# Ranking mutations in an antibody Fv against CopZ

The starting design was an antibody Fv that sat across the helices and adjoining loops of the copper chaperone CopZ from Salinibacter, holding on almost entirely through its heavy chain. Every structure and binding outcome here was computed, and none was measured.

Target sequence: MKREQAAFDVPDMKCSGCVERVQSVLSRLDGVQSAAADLEAKTATVRYDADRTSPEALLETIEEVGYSPTRA

Starting design: VH: EVQLVQSGAEVKKPGSSVKVSCKASGYTFGFLGHSWVRQAPGQGLEWMGVIDALEDTTNYAQKFQGRVTITADESTSTAYMELSSLRSEDTAVYYCAREHFLEEPFLAYWGQGTLVTVSS VL: NFMLTQPHSVSESPGKTVTISCTRSSGSITSNYVQWYQQRPGSAPTTVIYENNKRPSGVPDRFSGSIDSSSNSASLTISGLKTEDEADYYCQSLDSSTDSLVFGGGTKLTVL

Numbering runs sequentially along each chain and follows no antibody scheme. In CDR-H1, heavy Phe31 lay against target Val25, Thr61 and Val65, heavy Leu32 also met Val65, and heavy Thr28 hydrogen-bonded to target Glu64. In CDR-H2, heavy Leu54 rested among target Arg21, Ser24, Val25 and Arg28. Salt bridges joined heavy Asp52 to target Arg21 and heavy Glu74, in the framework, to target Arg28. CDR-H3 reached the target loops at Lys14, Gly66 and Tyr67.

Each variant was built on, and compared with, the best design so far, which I call the incumbent.

## CDR-H1 and the patch around target Val65

Bearing heavy Phe31→Tyr, the binder was predicted to bind less strongly. Phenylalanine had covered target Val25, Thr61 and Val65 while its backbone hydrogen-bonded to target Arg21. The variant gave no reliable pose, so I can only infer that this largely nonpolar patch had little room or chemical use for a hydroxyl.

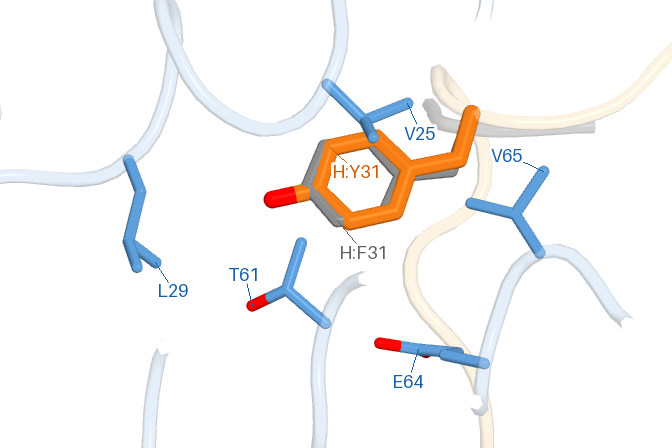
Heavy Phe31→Tyr beside target Val25, Thr61 and Val65, with the old side chain gray, the new one orange and target residues blue. Each close-up shows one of several predicted models, with close polar atoms joined by dashes; a bond that most other predictions lack is treated as absent in the text.

The next variant carried heavy Phe31→Leu/Leu32→Gln, and modelled binding was diminished. Both original residues had touched target Val65, and the new complex could not be placed with confidence. Losing a ring and adding a polar amide could each have weakened the hydrophobic contact, but their effects could not be separated.

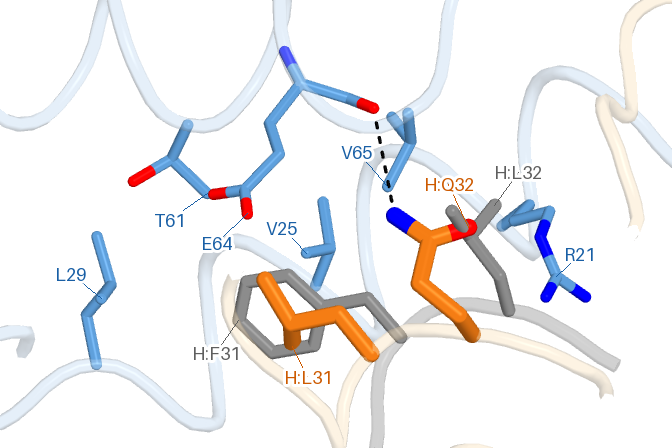
Heavy Phe31→Leu/Leu32→Gln with target Arg21, Val25, Thr61, Glu64 and Val65.

With heavy Leu32→Phe swapped in, the design ended up a far stronger predicted binder and became the incumbent. Leucine had reached only target Val65, whereas phenylalanine covered Glu64 too. Elsewhere, heavy Phe31 gained contact with target Glu64, heavy Glu103 met target Cys15, and the heavy Ala53 backbone hydrogen-bonded to target Arg28. The broader ring probably helped the whole interface seat more closely.

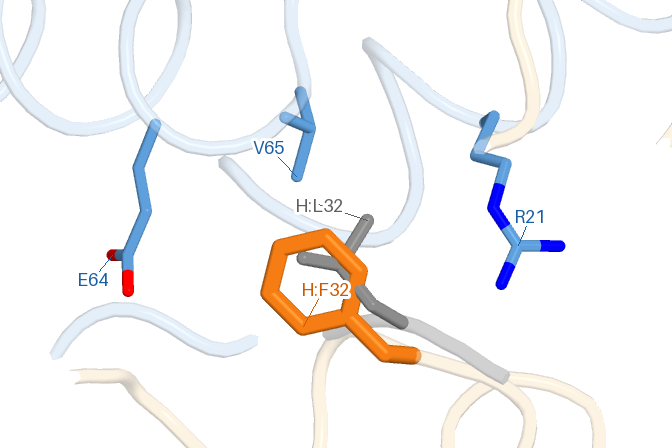
Heavy Leu32→Phe near target Arg21, Glu64 and Val65.

The heavy Phe31→Tyr/Leu54→Gln variant was compared with the new incumbent, and its predicted binding was far worse. The original side chains had shared target Val25, and no trustworthy pose emerged once both were more polar. Tyrosine had already been unfavorable alone, on the starting design, so glutamine's share of the loss remained unknown.

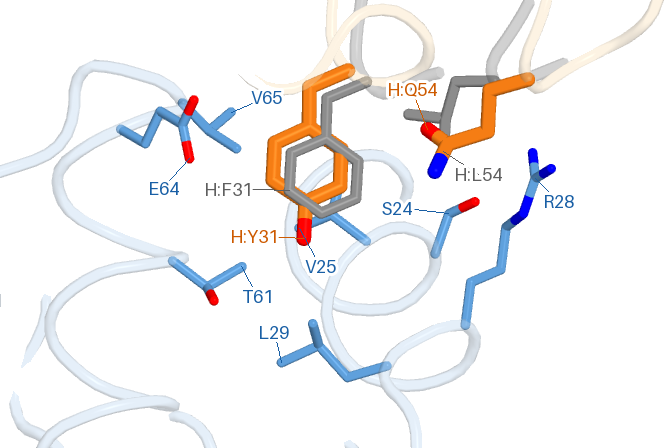
Heavy Phe31→Tyr/Leu54→Gln with target Ser24, Val25, Arg28, Thr61 and Val65.

## CDR-H2 on the helix, CDR-H3 at the loops

For heavy Ala53→Glu, computed binding was essentially unaltered, and alanine stayed. The hydrogen bond to target Arg28 came from the backbone and survived the exchange. The new carboxylate formed no salt bridge, and an added hydrogen bond between heavy Glu55 and target Ser24 brought no evident benefit.

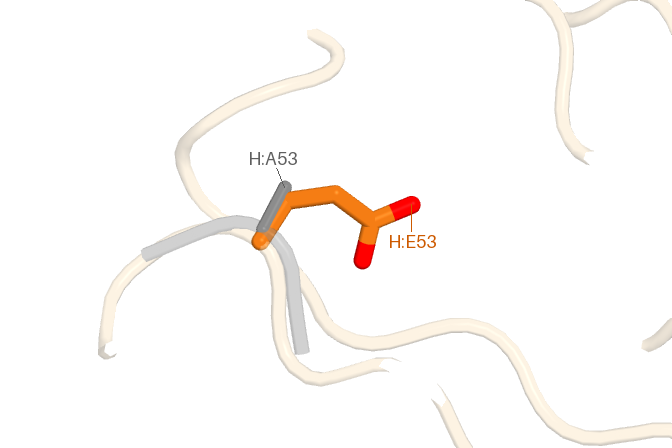
Heavy Ala53→Glu, with no target residue near enough to be drawn.

As I read the prediction, heavy Leu102→Ser was a loss for binding. Leucine had lain over target Gly66 and Tyr67, with a backbone hydrogen bond to the latter, while serine only grazed target Cys15, Cys18 and Tyr67. Heavy Phe101 picked up target Gly17, but that apparently could not replace leucine's nonpolar bulk.

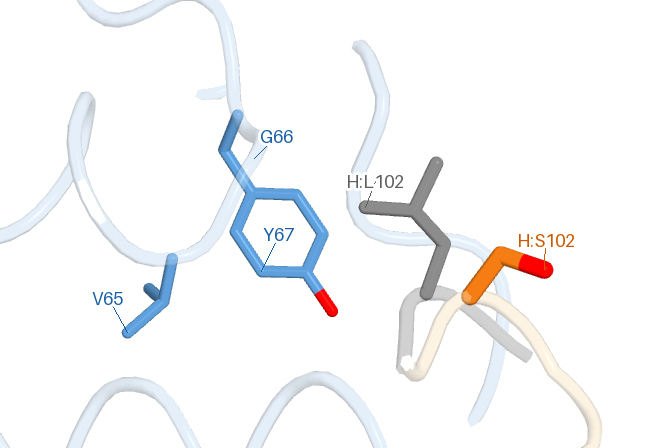
Heavy Leu102→Ser beside target Val65, Gly66 and Tyr67.

Carrying heavy Leu54→Phe, the binder was expected to bind far less strongly. Leucine had fitted among target Arg21, Ser24, Val25 and Arg28, which line one face of a helix. The variant had no dependable pose, but a rigid ring was plausibly too large for the space between them.

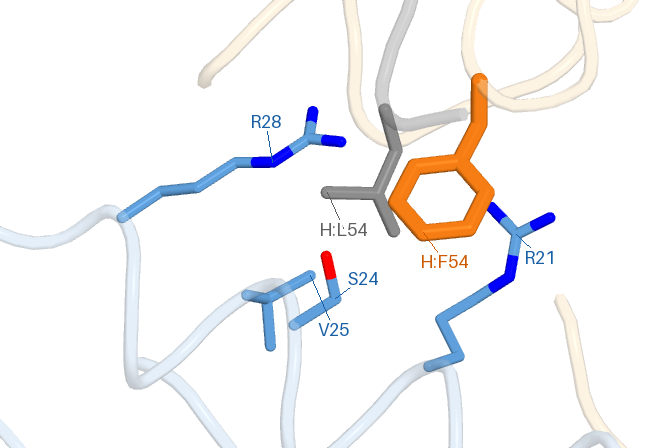
Heavy Leu54→Phe with target Arg21, Ser24, Val25 and Arg28.

When heavy His100→Gln was examined, predicted binding was enhanced, and the mutation was carried forward. Histidine had only brushed target Gly66 in the incumbent, whereas glutamine hydrogen-bonded to the backbone of target Val65. Its flexible amide probably reached a partner that the ring could not. Heavy Phe31 also gained target Arg28 and heavy Phe101 gained target Gly17, although heavy Leu102 lost its packing against target Tyr67.

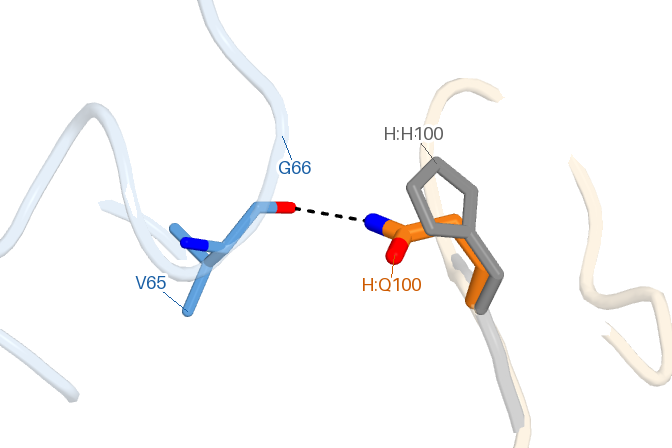
Heavy His100→Gln next to target Val65 and Gly66.

Swapping in heavy Glu55→Phe/light Pro56→Met gave a stronger predicted binder, and both mutations entered the incumbent. Glutamate had scarcely reached target Arg21, but phenylalanine spread over target Glu20, Arg21 and Ser24, and heavy Phe101 added target Cys15. Charged side chains have hydrocarbon stems, which can offer a ring a surface to lie on. Light position 56 made no persistent target contact before or after, so the heavy mutation seemed the likelier cause, though this pair could not establish that.

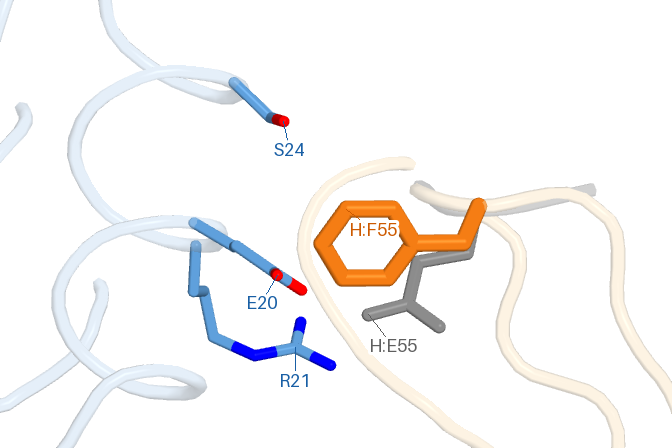
Heavy Glu55→Phe beside target Glu20, Arg21 and Ser24.

## The target helix from Glu20 to Arg28

Set against the incumbent, heavy Ala53→Pro was judged about equivalent in modelled binding and was not kept. Proline preserved the backbone hydrogen bond to target Arg28, just as glutamate had. With such different residues behaving alike, this position appeared to contribute mainly through its main chain.

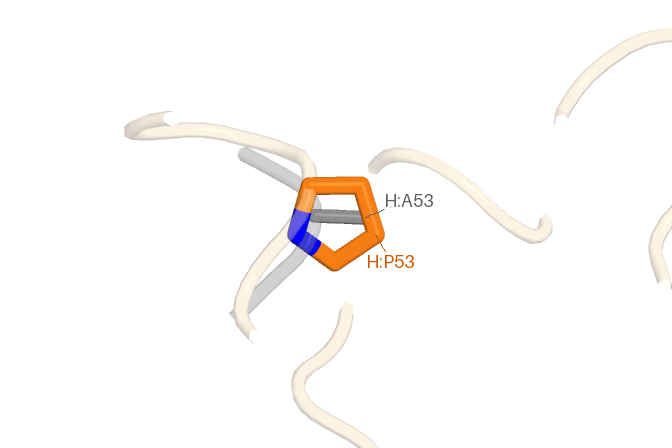
Heavy Ala53→Pro, with no target residue within drawing distance.

The computed result for heavy Leu54→Trp was much weaker binding. Leucine by then had a backbone hydrogen bond to target Arg28 as well as its contacts along the helix. Tryptophan left the pose uncertain. Like phenylalanine, it suggested that a larger hydrophobic surface was no substitute for the shape of leucine.

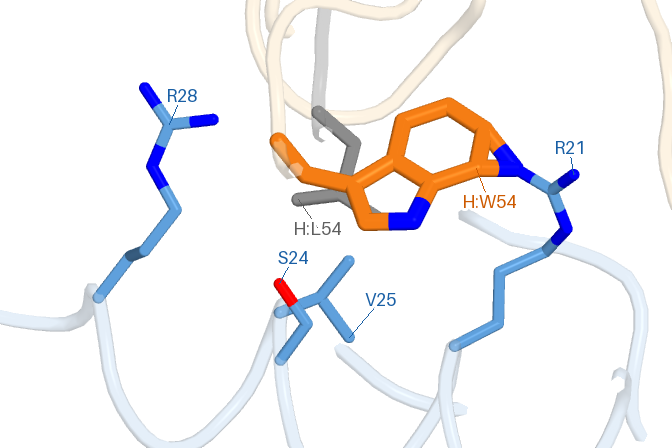
Heavy Leu54→Trp among target Arg21, Ser24, Val25 and Arg28.

To my eye, the reversion heavy Phe55→Glu was a predicted loss for binding. Glutamate merely skimmed target Glu20, Arg21 and Ser24, and heavy Phe101 lost target Cys15. Because light Met56 remained in place, this variant isolated the value of heavy Phe55. Reduced packing and repulsion from target Glu20 were both plausible reasons.

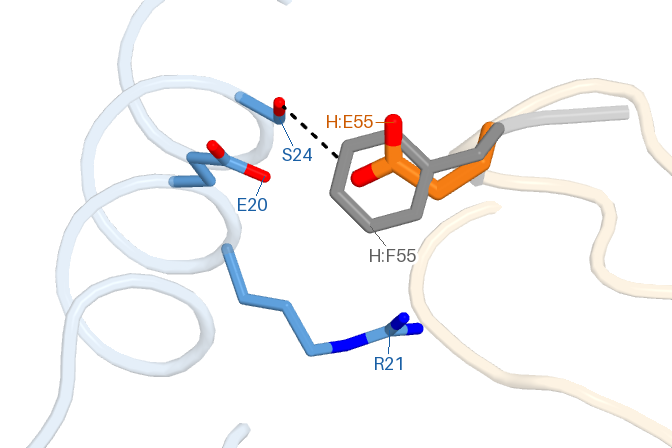
Heavy Phe55→Glu with target Glu20, Arg21 and Ser24.

## Around target Glu64 and Lys14

With heavy Phe32→Tyr, the binder held the target less strongly in the prediction. Tyrosine hydrogen-bonded to the backbone of target Glu64 but gave up phenylalanine's packing against target Glu64 and Val65. A hydroxyl must shed water to enter an interface, and the new bond apparently did not repay that cost and the lost contact.

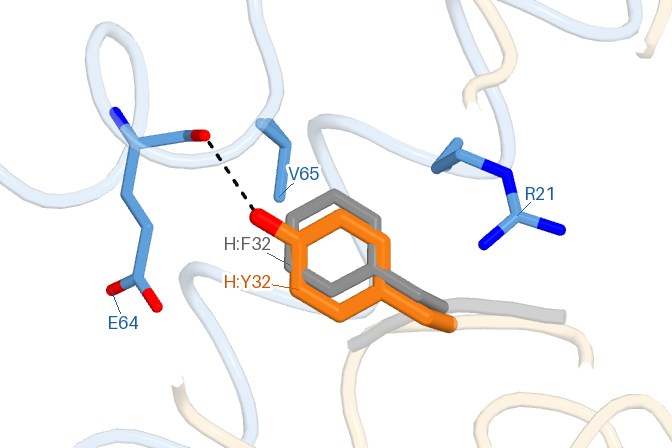
Heavy Phe32→Tyr near target Arg21, Glu64 and Val65.

Heavy Glu103→Trp was examined next, and it diminished computed binding. Both side chains lay against target Lys14 and Cys15, and heavy Leu102 even regained its packing against target Tyr67, so the contacts did not explain the result. Losing a negative charge near the lysine may have mattered, although no salt bridge had been modelled there.

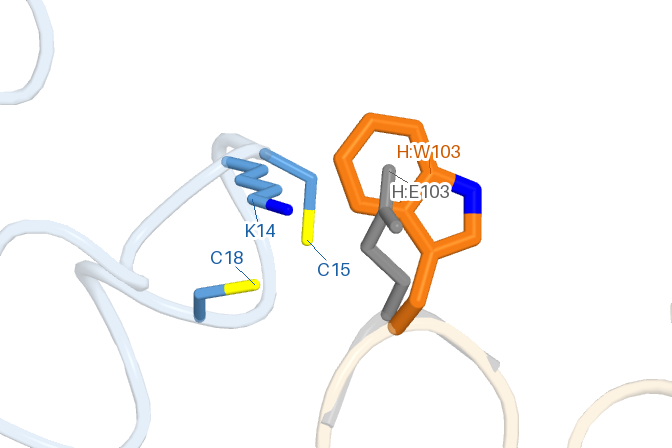
Heavy Glu103→Trp beside target Lys14, Cys15 and Cys18.

## Around target Arg28 and Arg21

With heavy Gly30→Ser swapped in, the design was predicted to bind much like the incumbent, which kept its glycine. Serine turned a glancing contact with target Arg28 into a hydrogen bond. Polar groups also bond well to water, which may be why this one yielded no clear advantage.

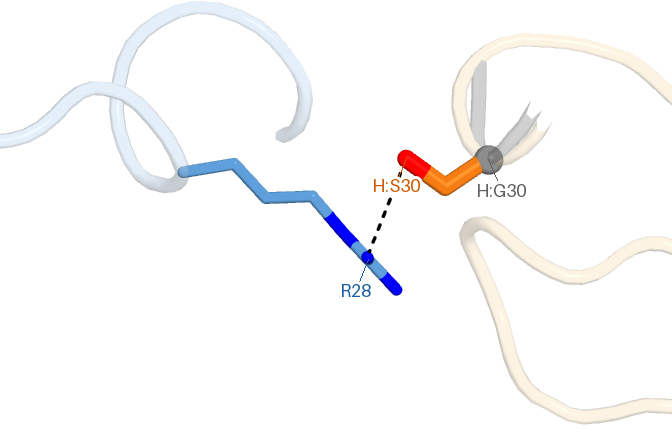
Heavy Gly30→Ser next to target Arg28.

Heavy Leu54→Phe was assessed again, now against the incumbent containing heavy Phe55 and Gln100, and its predicted binding was far worse. Leucine's fit among target Arg21, Ser24, Val25 and Arg28 gave way to an unreliable pose. The intervening mutations had apparently made no more room for a ring.

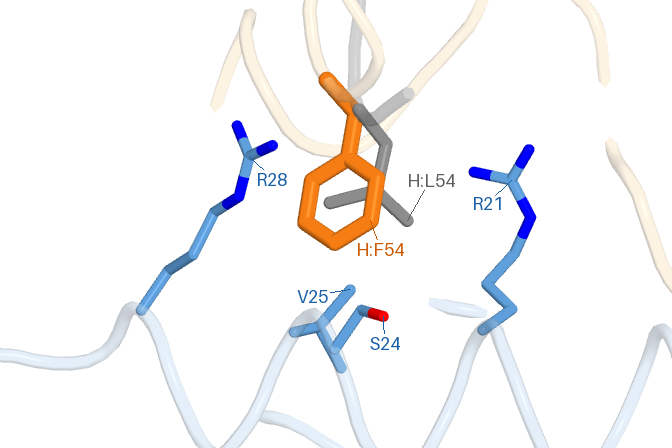
Heavy Leu54→Phe alongside target Arg21, Ser24, Val25 and Arg28.

For heavy Phe55→Asp, the computation gave much weaker binding. Aspartate made no lasting contact where the ring had covered target Glu20, Arg21 and Ser24. Heavy Phe31 and Ala53 also lost their contacts with target Arg28, and heavy Phe101 lost target Cys15. Aspartate carries glutamate's charge on a shorter stem, so it may have kept the repulsion from target Glu20 while offering even less surface.

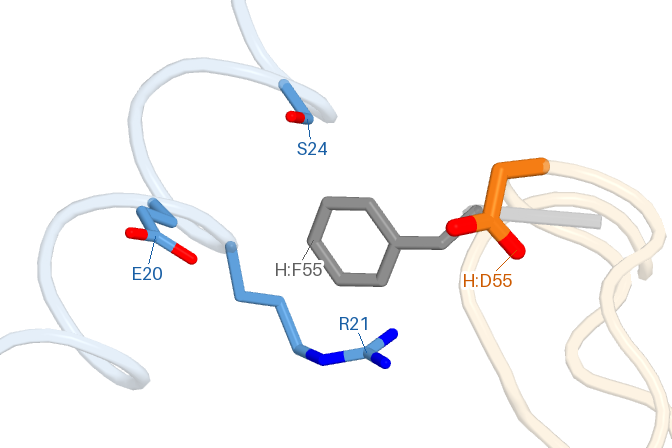
Heavy Phe55→Asp near target Glu20, Arg21 and Ser24.

## The whole interface

The best design overall combined heavy Leu32→Phe/Glu55→Phe/His100→Gln with light Pro56→Met. It was predicted to bind far better than the start, and its interface was modelled with confidence.

Final design: VH: EVQLVQSGAEVKKPGSSVKVSCKASGYTFGFFGHSWVRQAPGQGLEWMGVIDALFDTTNYAQKFQGRVTITADESTSTAYMELSSLRSEDTAVYYCAREQFLEEPFLAYWGQGTLVTVSS VL: NFMLTQPHSVSESPGKTVTISCTRSSGSITSNYVQWYQQRPGSAPTTVIYENNKRMSGVPDRFSGSIDSSSNSASLTISGLKTEDEADYYCQSLDSSTDSLVFGGGTKLTVL

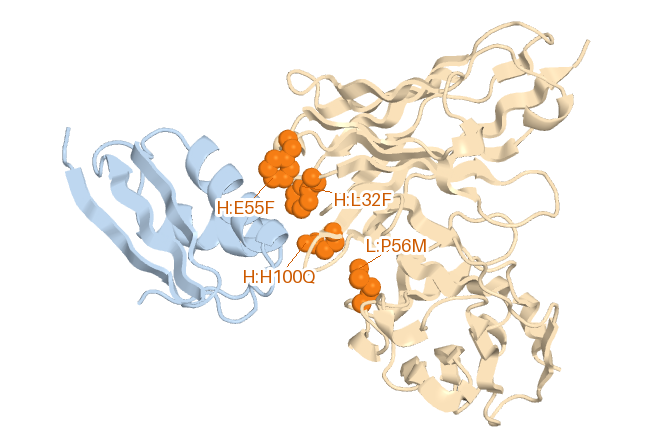
The final complex, with CopZ pale blue, the binder pale orange and the side chains that differ from the start as orange spheres.

The predictions favored nonpolar side chains matched in shape to the CopZ helices. That meant phenylalanine at heavy 31 and 32 around target Val65, leucine at heavy 54 between target Arg21 and Arg28, and phenylalanine at heavy 55 across target Glu20, Arg21 and Ser24. In CDR-H3, they preferred glutamine at heavy 100 to bond with the target backbone, leucine over serine at heavy 102, and glutamate over tryptophan at heavy 103. The polar contacts of heavy Thr28, Asp52 and Glu74 were present at both start and finish but were never tested by mutation.

Heavy 30 and 53 tolerated the substitutions tried, and light Met56 had no demonstrated contribution of its own. The predictions argued against tyrosine at heavy 31 or 32, against an acidic residue at heavy 55, especially aspartate, and most consistently against a bulky aromatic at heavy 54.